# Mutating a minibinder against thiosulfate dehydrogenase

The target was thiosulfate dehydrogenase from Deinococci.

Target sequence: MNRYLSVGIFAAGLGLCAVAAQPQSGGFTAAQATQGQAIYANHCASCHGAKLQGGAGPALSGSTFASTWESGGKTADDLYYIIHTQMPLTAPGSLSEAQYLSVTAYILQQNGYKPGNVALSSKNLKSVKLTKK

Starting binder: SLLEEAERFERDFRKERKYLEREVKDKKVLEEVNKKFEEPFQDLQIKYFMKVLPVLKDGRGSEREKKDLKKIREILVRGPKEMLEFTEYIESV

A model of the two together, with the target as the first chain:
């Protein structure tokens, strides 16, 4: 008498169709983040560090970014608002809207957020959730 | 208050900088002390930004809170300039 056919029967796999509720589109493009890198180097790095590690300004990566921005249900709209209205501290509001969106995209990418096919803009800032990774 | 905290930081930094520029010629010591001011200044900026969101972005602040934020911002605008000037002084040592 055969002891098995466990036959693994293909029960495997079928129970794993649960999909986490995540946005389907990216909140910024890789091109924006690349443009944002140049803006960051020219306007932000002197205070926030070339590696986003902080200096005269707070760190824009790591545990400081997580505790500051990836808590309390914040979105890219909150981050953009601070960057756009308050930064650079010595010349607030001195960049264009496109430059501020690009540098915001760069900061998001440096914190592990993935780019996609939809550019970061005023239309989608609130839909880009800042969540702990 | 956060305004009082910002005012104390500015006074303490200016007082310490004035002393250091006059009395200390060791570049490494100057760099160490300058770095010690970074963390408190970073903390002030974070606290400021975290008040800007509810008070200004969301419009949930009193007129007193808005006025205080404006004064704090003036201090924070001066801070990076003064820290950069001190860094340049250190490089000249």
């Amino acid at each position: 008498m055969n002891r098995y056919l466990s036959v693994g029967i293909f029960a495997a796999g079928l129970g794993l169709c649960a999909v986490a509720a995540q946005p389907q589109s990216g909140g910024f493009t890789a091109a924006q983040a690349t443009q944002g890198q140049a803006i960051y180097a020219n306007h932000c790095a002197s205070c926030h560090g070339a590696k986003l590690q902080g200096g005269a300004g707070p760190a824009l990566s790591g545990s400081t970014f997580a505790s500051t921005w990836e808590s309390g249900g914040k979105t890219a709209d909150d981050l953009y608002y601070i960057i756009h209205t308050q930064m650079p501290l010595t010349a607030p509001g001195s960049l264009s809207e496109a430059q501020y969106l690009s540098v915001t995209a760069y900061i998001l990418q440096q914190n592990g957020y993935k780019p996609g096919n939809v550019a970061l803009s005023s239309k989608n800032l609130k839909s880009v959730k800042l969540t702990k990774k | 208050s956060l305004l009082e905290e910002a005012e104390r930081f500015e006074r303490d930094f200016r007082k310490e900088r004035k002393y250091l520029e006059r009395e200390v010629k060791d570049k490494k010591v100057l760099e160490e002390v300058n770095k010690k001011f970074e963390e408190p200044f970073q903390d002030l900026q974070i606290k400021y930004f975290m008040k800007v969101l509810p008070v200004l972005k969301d419009g949930r602040g009193s007129e007193r809170e808005k006025k205080d934020l404006k004064k704090i911002r003036e201090i924070l605008v001066r801070g990076p300039k003064e820290m950069l000037e001190f860094t340049e002084y250190i490089e000249s040592v």

All structures and binding effects here were computed rather than measured, so they may be mistaken.

## Candidate 1

Mutating glutamate 38 to lysine and lysine 57 to methionine left computed binding about level, and the parent sequence stayed. Both sat in the binder's second helix. Position 38 touched target Gly55 with either charge. Met57 gave up the salt bridges to target Asp77 and Asp78 but still lay against them and Tyr81, suggesting that those bridges were dispensable.

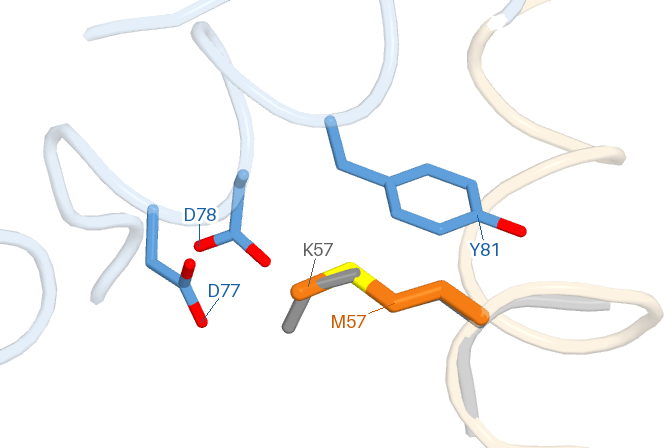
Lysine 57 to methionine beside target Asp77, Asp78 and Tyr81, with the old side chain gray, the new one orange and target residues blue. Here and below, any dashes link polar atoms that lie close in one sampled model; the discussion ignores those that don't recur across predictions.

## Candidate 2

With tyrosine 48 to glycine and leucine 76 to aspartate, computed binding went down sharply. Tyr48 had rested against target Gln86 and hydrogen-bonded to it, while Leu76, in the third helix, had only grazed target Leu89. The mutant could not be placed reliably on the target. Glycine removes the ring and tends to destabilize helices, and aspartate replaces leucine poorly, so either could have contributed.

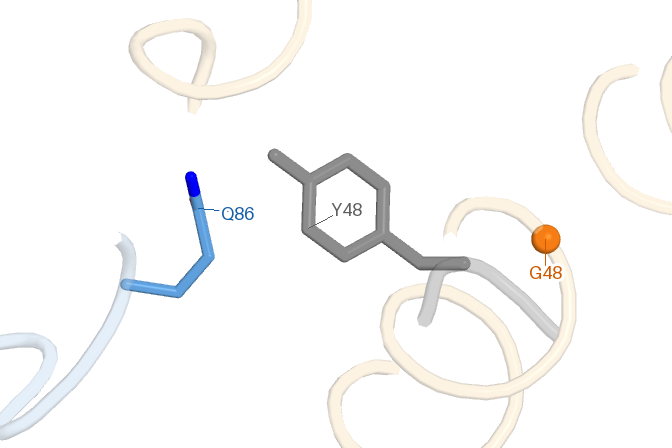
Tyrosine 48 to glycine beside target Gln86.

## Candidate 3

Changing tyrosine 48 to aspartate and methionine 50 to tyrosine was predicted to be very harmful, and no dependable complex emerged. Aspartate was probably too short to reproduce the tyrosine's contact with target Gln86. Flexible Met50 had fitted against target Thr68, Trp69 and Lys74, where a rigid ring may have been awkward.

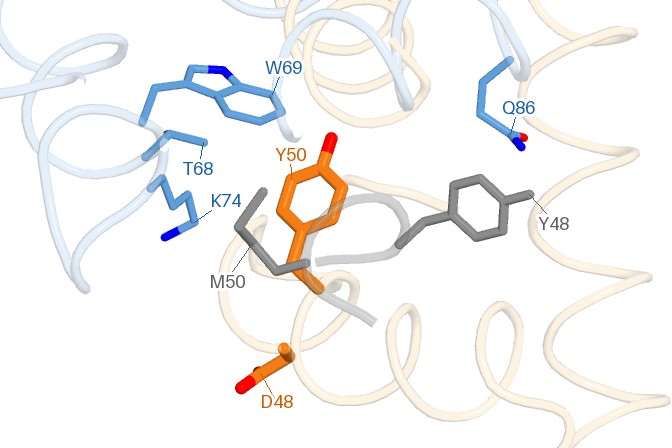
Methionine 50 to tyrosine and tyrosine 48 to aspartate, overlaid on the parent's pose, with target Thr68, Trp69, Lys74 and Gln86.

## Candidate 4

Phenylalanine 41 to leucine plus aspartate 58 to tyrosine had a positive predicted effect, and this became the parent sequence. Leu41 kept the contact with target Ala56, which binder Leu84 now reached too. Asp58 had made no lasting contact, whereas Tyr58 hydrogen-bonded to target Asp78. Replacing a negative charge with a long hydrogen-bond donor plausibly suited that acidic patch, although neither mutation was tested alone.

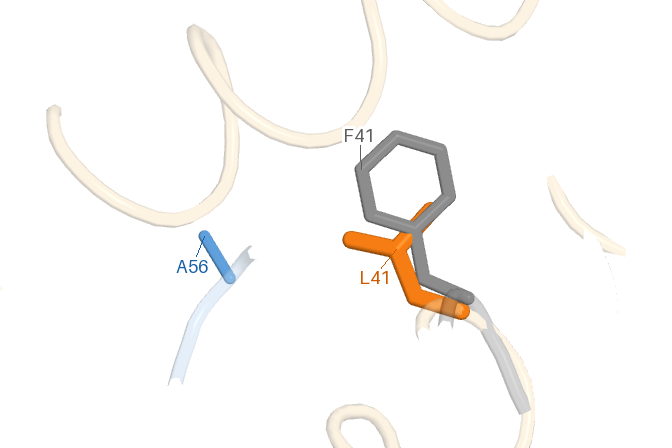
Phenylalanine 41 to leucine beside target Ala56.

## Candidate 5

The candidate carrying glutamine 42 to glutamate and lysine 57 to isoleucine was expected to be a much weaker binder. Glu42 stayed against target Pro58 but left Gly57, and its backbone hydrogen bond moved from Gly55 to Ala59. Ile57 touched target Tyr81 and Ile82 but formed no salt bridges. Candidate 1 had tolerated losing those, so suspicion fell on the missing amide donor at 42, or on isoleucine's branched shape.

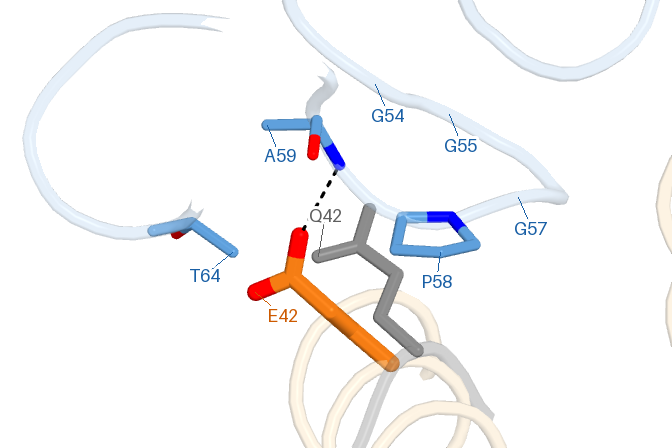
Glutamine 42 to glutamate with target Gly55, Gly57, Pro58 and Ala59.

## Candidate 6

Isoleucine 46 to glutamine and phenylalanine 49 to leucine brought computed binding down. Gln46 retained target Pro58 and added a hydrogen bond to Thr68. Leu49 kept target Ile82 and Gln86 but no longer reached Met87, and binder Met50 slipped away from target Lys74. The new hydrogen bond may not have repaid the cost of burying a polar group.

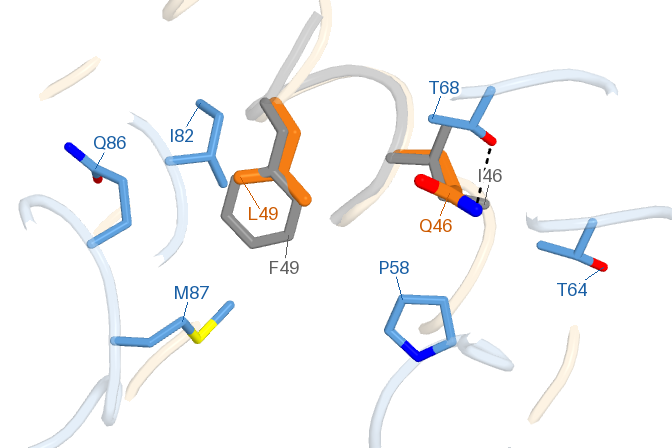
Phenylalanine 49 to leucine and isoleucine 46 to glutamine with target Pro58, Thr68, Ile82, Gln86 and Met87.

## Candidate 7

For tyrosine 48 to glutamine with lysine 57 to tryptophan, the predicted effect was strongly negative, and the binder's placement was uncertain. Tryptophan put bulk where lysine had paired with target Asp77 and Asp78. However, every candidate lacking Tyr48 had fared similarly, which suggested that its ring and hydroxyl mattered at target Gln86.

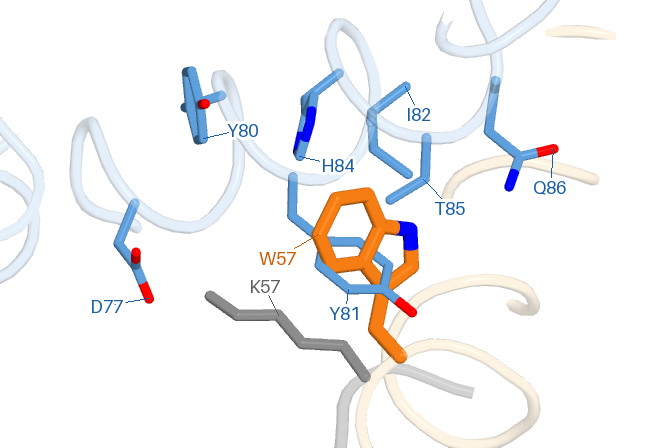
Lysine 57 to tryptophan, overlaid on the parent's pose, near target Asp77, Tyr81, Ile82 and Gln86.

## Candidate 8

Mutating methionine 50 to glutamine and arginine 73 to phenylalanine was predicted to be harmful. The more polar Gln50 lost hold of target Thr68, Trp69 and Lys74. In the third helix, Phe73 lay against target Gln86, Leu89 and Pro92 but could not make arginine's hydrogen bonds to Gln86 and the Leu89 backbone. Either loss could have explained the decline.

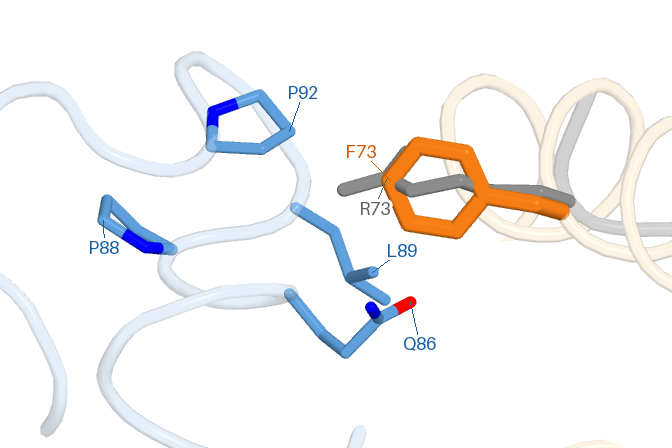
Arginine 73 to phenylalanine with target Gln86, Pro88, Leu89 and Pro92.

## Candidate 9

After phenylalanine 49 to threonine and leucine 53 to lysine, computed binding went far down, leaving no trustworthy bound structure. Phe49 had covered target Ile82, Gln86 and Met87, and Leu53 had met Lys74, Asp78 and Ile82. A small polar residue and a charged one probably broke up the hydrophobic cover over target Ile82.

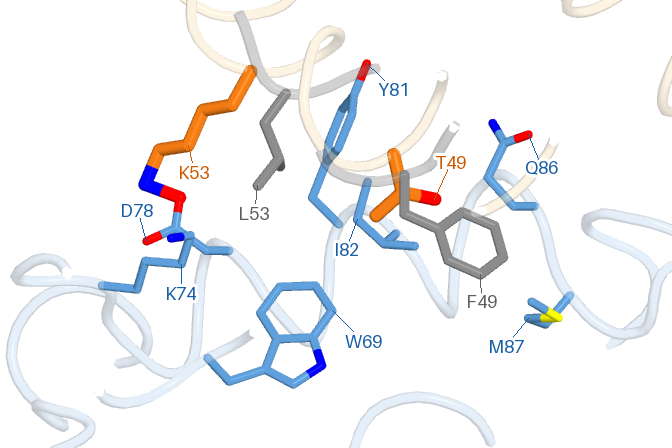
Leucine 53 to lysine and phenylalanine 49 to threonine with target Lys74, Asp78, Ile82, Gln86 and Met87.

## Candidate 10

Methionine 50 to alanine together with proline 80 to phenylalanine was expected to give a weaker binder. Pro80 had touched target Ala56, and Phe80 reached Cys47 and Thr90 as well, but binder Leu41 and Met83 lost Ala56, perhaps through crowding. Ala50 fell short of the patch around target Trp69, echoing the loss in candidate 8.

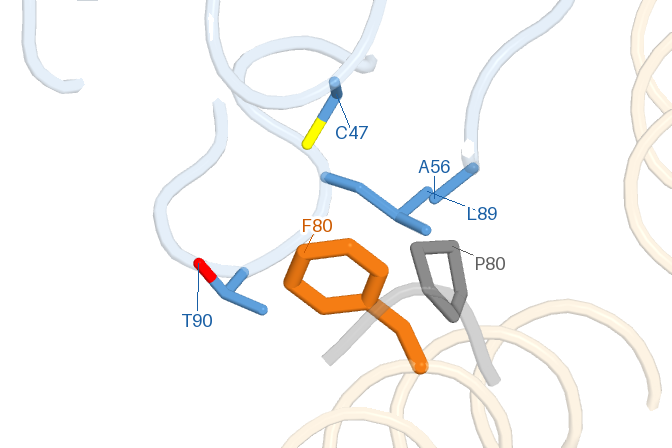
Proline 80 to phenylalanine with target Cys47, Ala56, Leu89 and Thr90.

## Candidate 11

The combination of valine 52 to tyrosine and tyrosine 58 to phenylalanine had a negative predicted effect. Val52 had nestled against target Ile82 and Gln86. Tyr52 found no stable contact, and binder Tyr48 lost target Gln86, possibly displaced by the added bulk. Phe58 lacked the hydroxyl that had bonded to target Asp78.

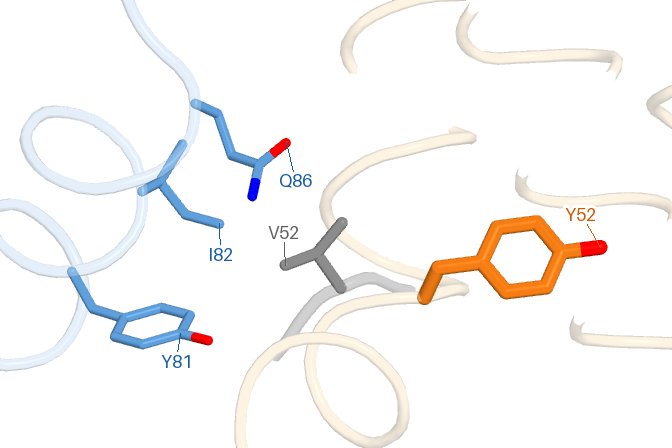
Valine 52 to tyrosine with target Tyr81, Ile82 and Gln86.

## Candidate 12

With asparagine 34 to leucine and proline 80 to valine, computed binding went up, and both mutations entered the parent sequence. Position 80 shifted from target Ala56 to Leu89, while binder Val77 gained Leu89 and binder Lys81 gained target Thr90. Removing proline may have let the third helix settle against this loop. Position 34 made no steady target contact before or after, so any contribution was presumably indirect.

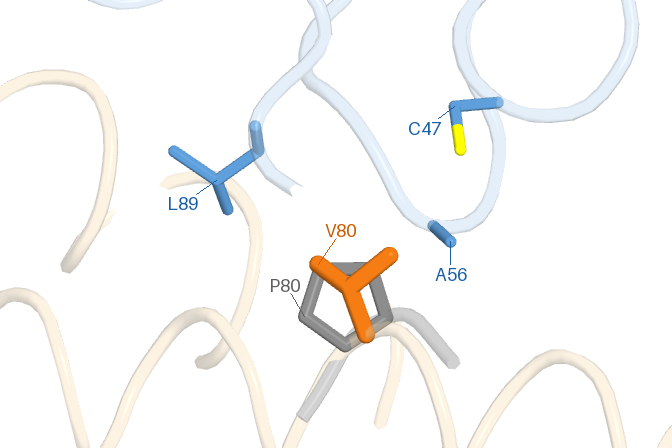
Proline 80 to valine with target Cys47, Ala56 and Leu89.

## Candidate 13

Changing glutamate 38 to glutamine and phenylalanine 49 to leucine was predicted to be harmless but no improvement, so neither was kept. Gln38 still touched target Gly55. Leu49 lost target Leu89 while retaining Ile82, Gln86 and Met87. A smaller hydrophobic residue apparently sufficed, making Gln46 the likelier problem in candidate 6, though the parent sequences differed.

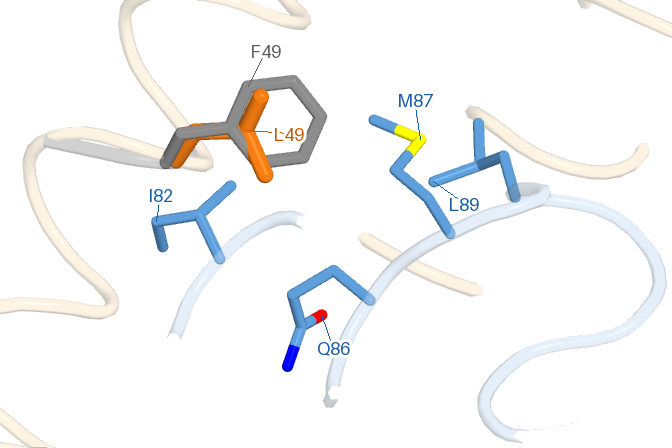
Phenylalanine 49 to leucine with target Ile82, Gln86, Met87 and Leu89.

## Candidate 14

Glutamine 42 to isoleucine and valine 52 to phenylalanine sent computed binding down. Ile42 stayed against target Gly57 and Pro58 but could not hydrogen-bond to the Gly55 backbone. Phe52 added target Tyr81, yet binder Tyr48 lost its close fit against target Gln86. Both resembled earlier losses, from candidates 5 and 11, so the cause remained unresolved.

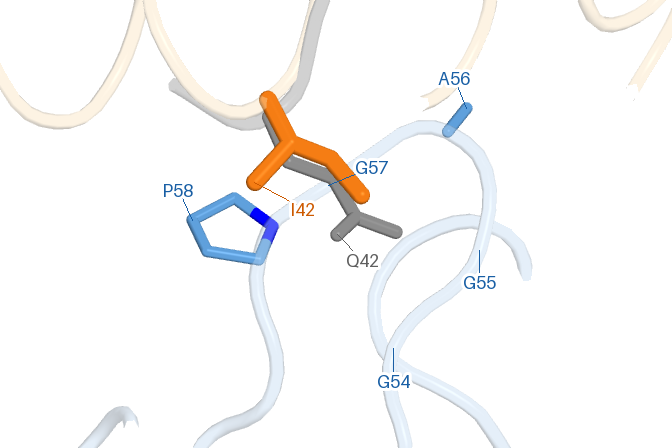
Glutamine 42 to isoleucine beside target Gly54 through Pro58.

## Candidate 15

For valine 77 to glutamine with lysine 81 to glutamine, the predicted effect was neutral, and the parent sequence was retained. Gln77 left target Thr90 but stayed on Leu89 and hydrogen-bonded to its backbone. Gln81 only brushed target Thr90, where lysine had rested. Binder Arg73 lost its bonds to the target backbone, so gains and losses may have cancelled.

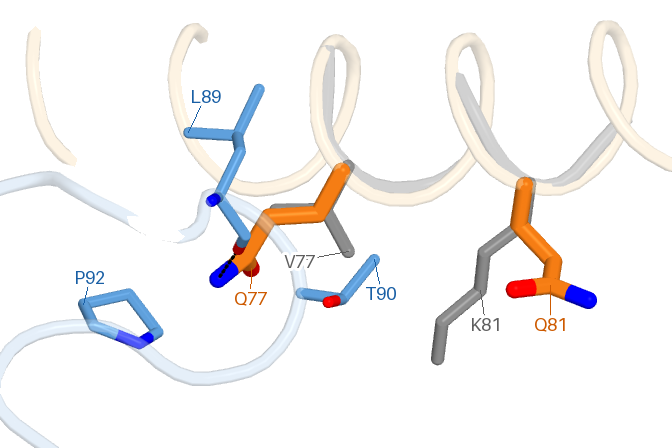
Valine 77 to glutamine and lysine 81 to glutamine with target Leu89, Thr90 and Pro92.

## Candidate 16

The candidate with leucine 56 to tyrosine and arginine 73 to tyrosine was expected to bind about equally well and was not carried forward. Either residue at 56 merely skimmed target Tyr81. Tyr73 lost target Gln86 and Pro92 but kept the contact and backbone hydrogen bond with Leu89. Its hydroxyl may have supplied what phenylalanine lacked in candidate 8, or that decline may have come from losing binder Met50.

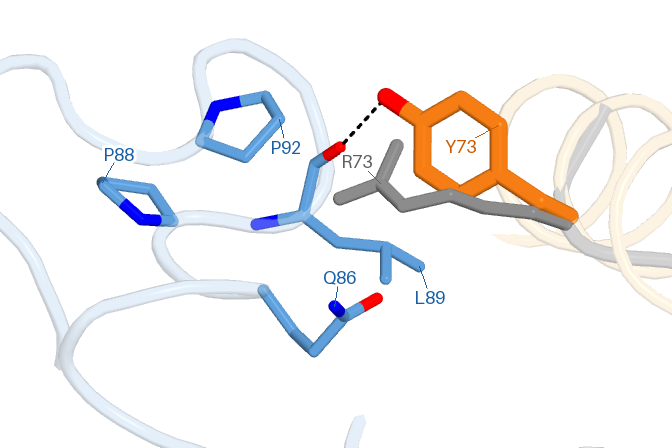
Arginine 73 to tyrosine with target Gln86, Pro88, Leu89 and Pro92.

## The resulting design and what the predictions favored

Candidate 12 was the best overall, with computed binding far above the start. It carried asparagine 34 to leucine, phenylalanine 41 to leucine, aspartate 58 to tyrosine and proline 80 to valine.

Final binder: SLLEEAERFERDFRKERKYLEREVKDKKVLEEVLKKFEEPLQDLQIKYFMKVLPVLKYGRGSEREKKDLKKIREILVRGVKEMLEFTEYIESV

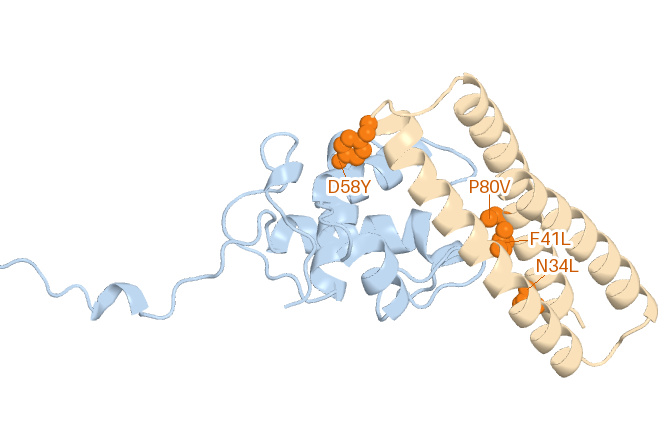
The final complex, with the target pale blue, the binder pale orange and side chains changed from the start as orange spheres.

The predictions favored a hydrophobic face on the binder's second helix: Ile46 on target Pro58, Met50 by target Trp69, and phenylalanine or leucine at 49, compact Val52 and Leu53 around target Ile82. Around that face they favored hydrogen-bond donors, with Gln42 reaching the target's Gly55 backbone, Tyr48 its Gln86 and Tyr58 its Asp78. Binder Gln45 bonded to the target's Ala56 backbone but was never varied.

On the third helix, they favored valine at 80 against target Leu89 and accepted arginine or tyrosine at 73 to bond with that residue's backbone. Charge at binder positions 38 and 81 seemed to matter little.

Because mutations came in pairs, these single-position lessons remained inferences. The clearest predicted things to avoid were replacing Tyr48 and making 49 and 53 polar together, followed by removing the amide at 42, replacing Met50, making 46 polar and putting an aromatic ring at 52.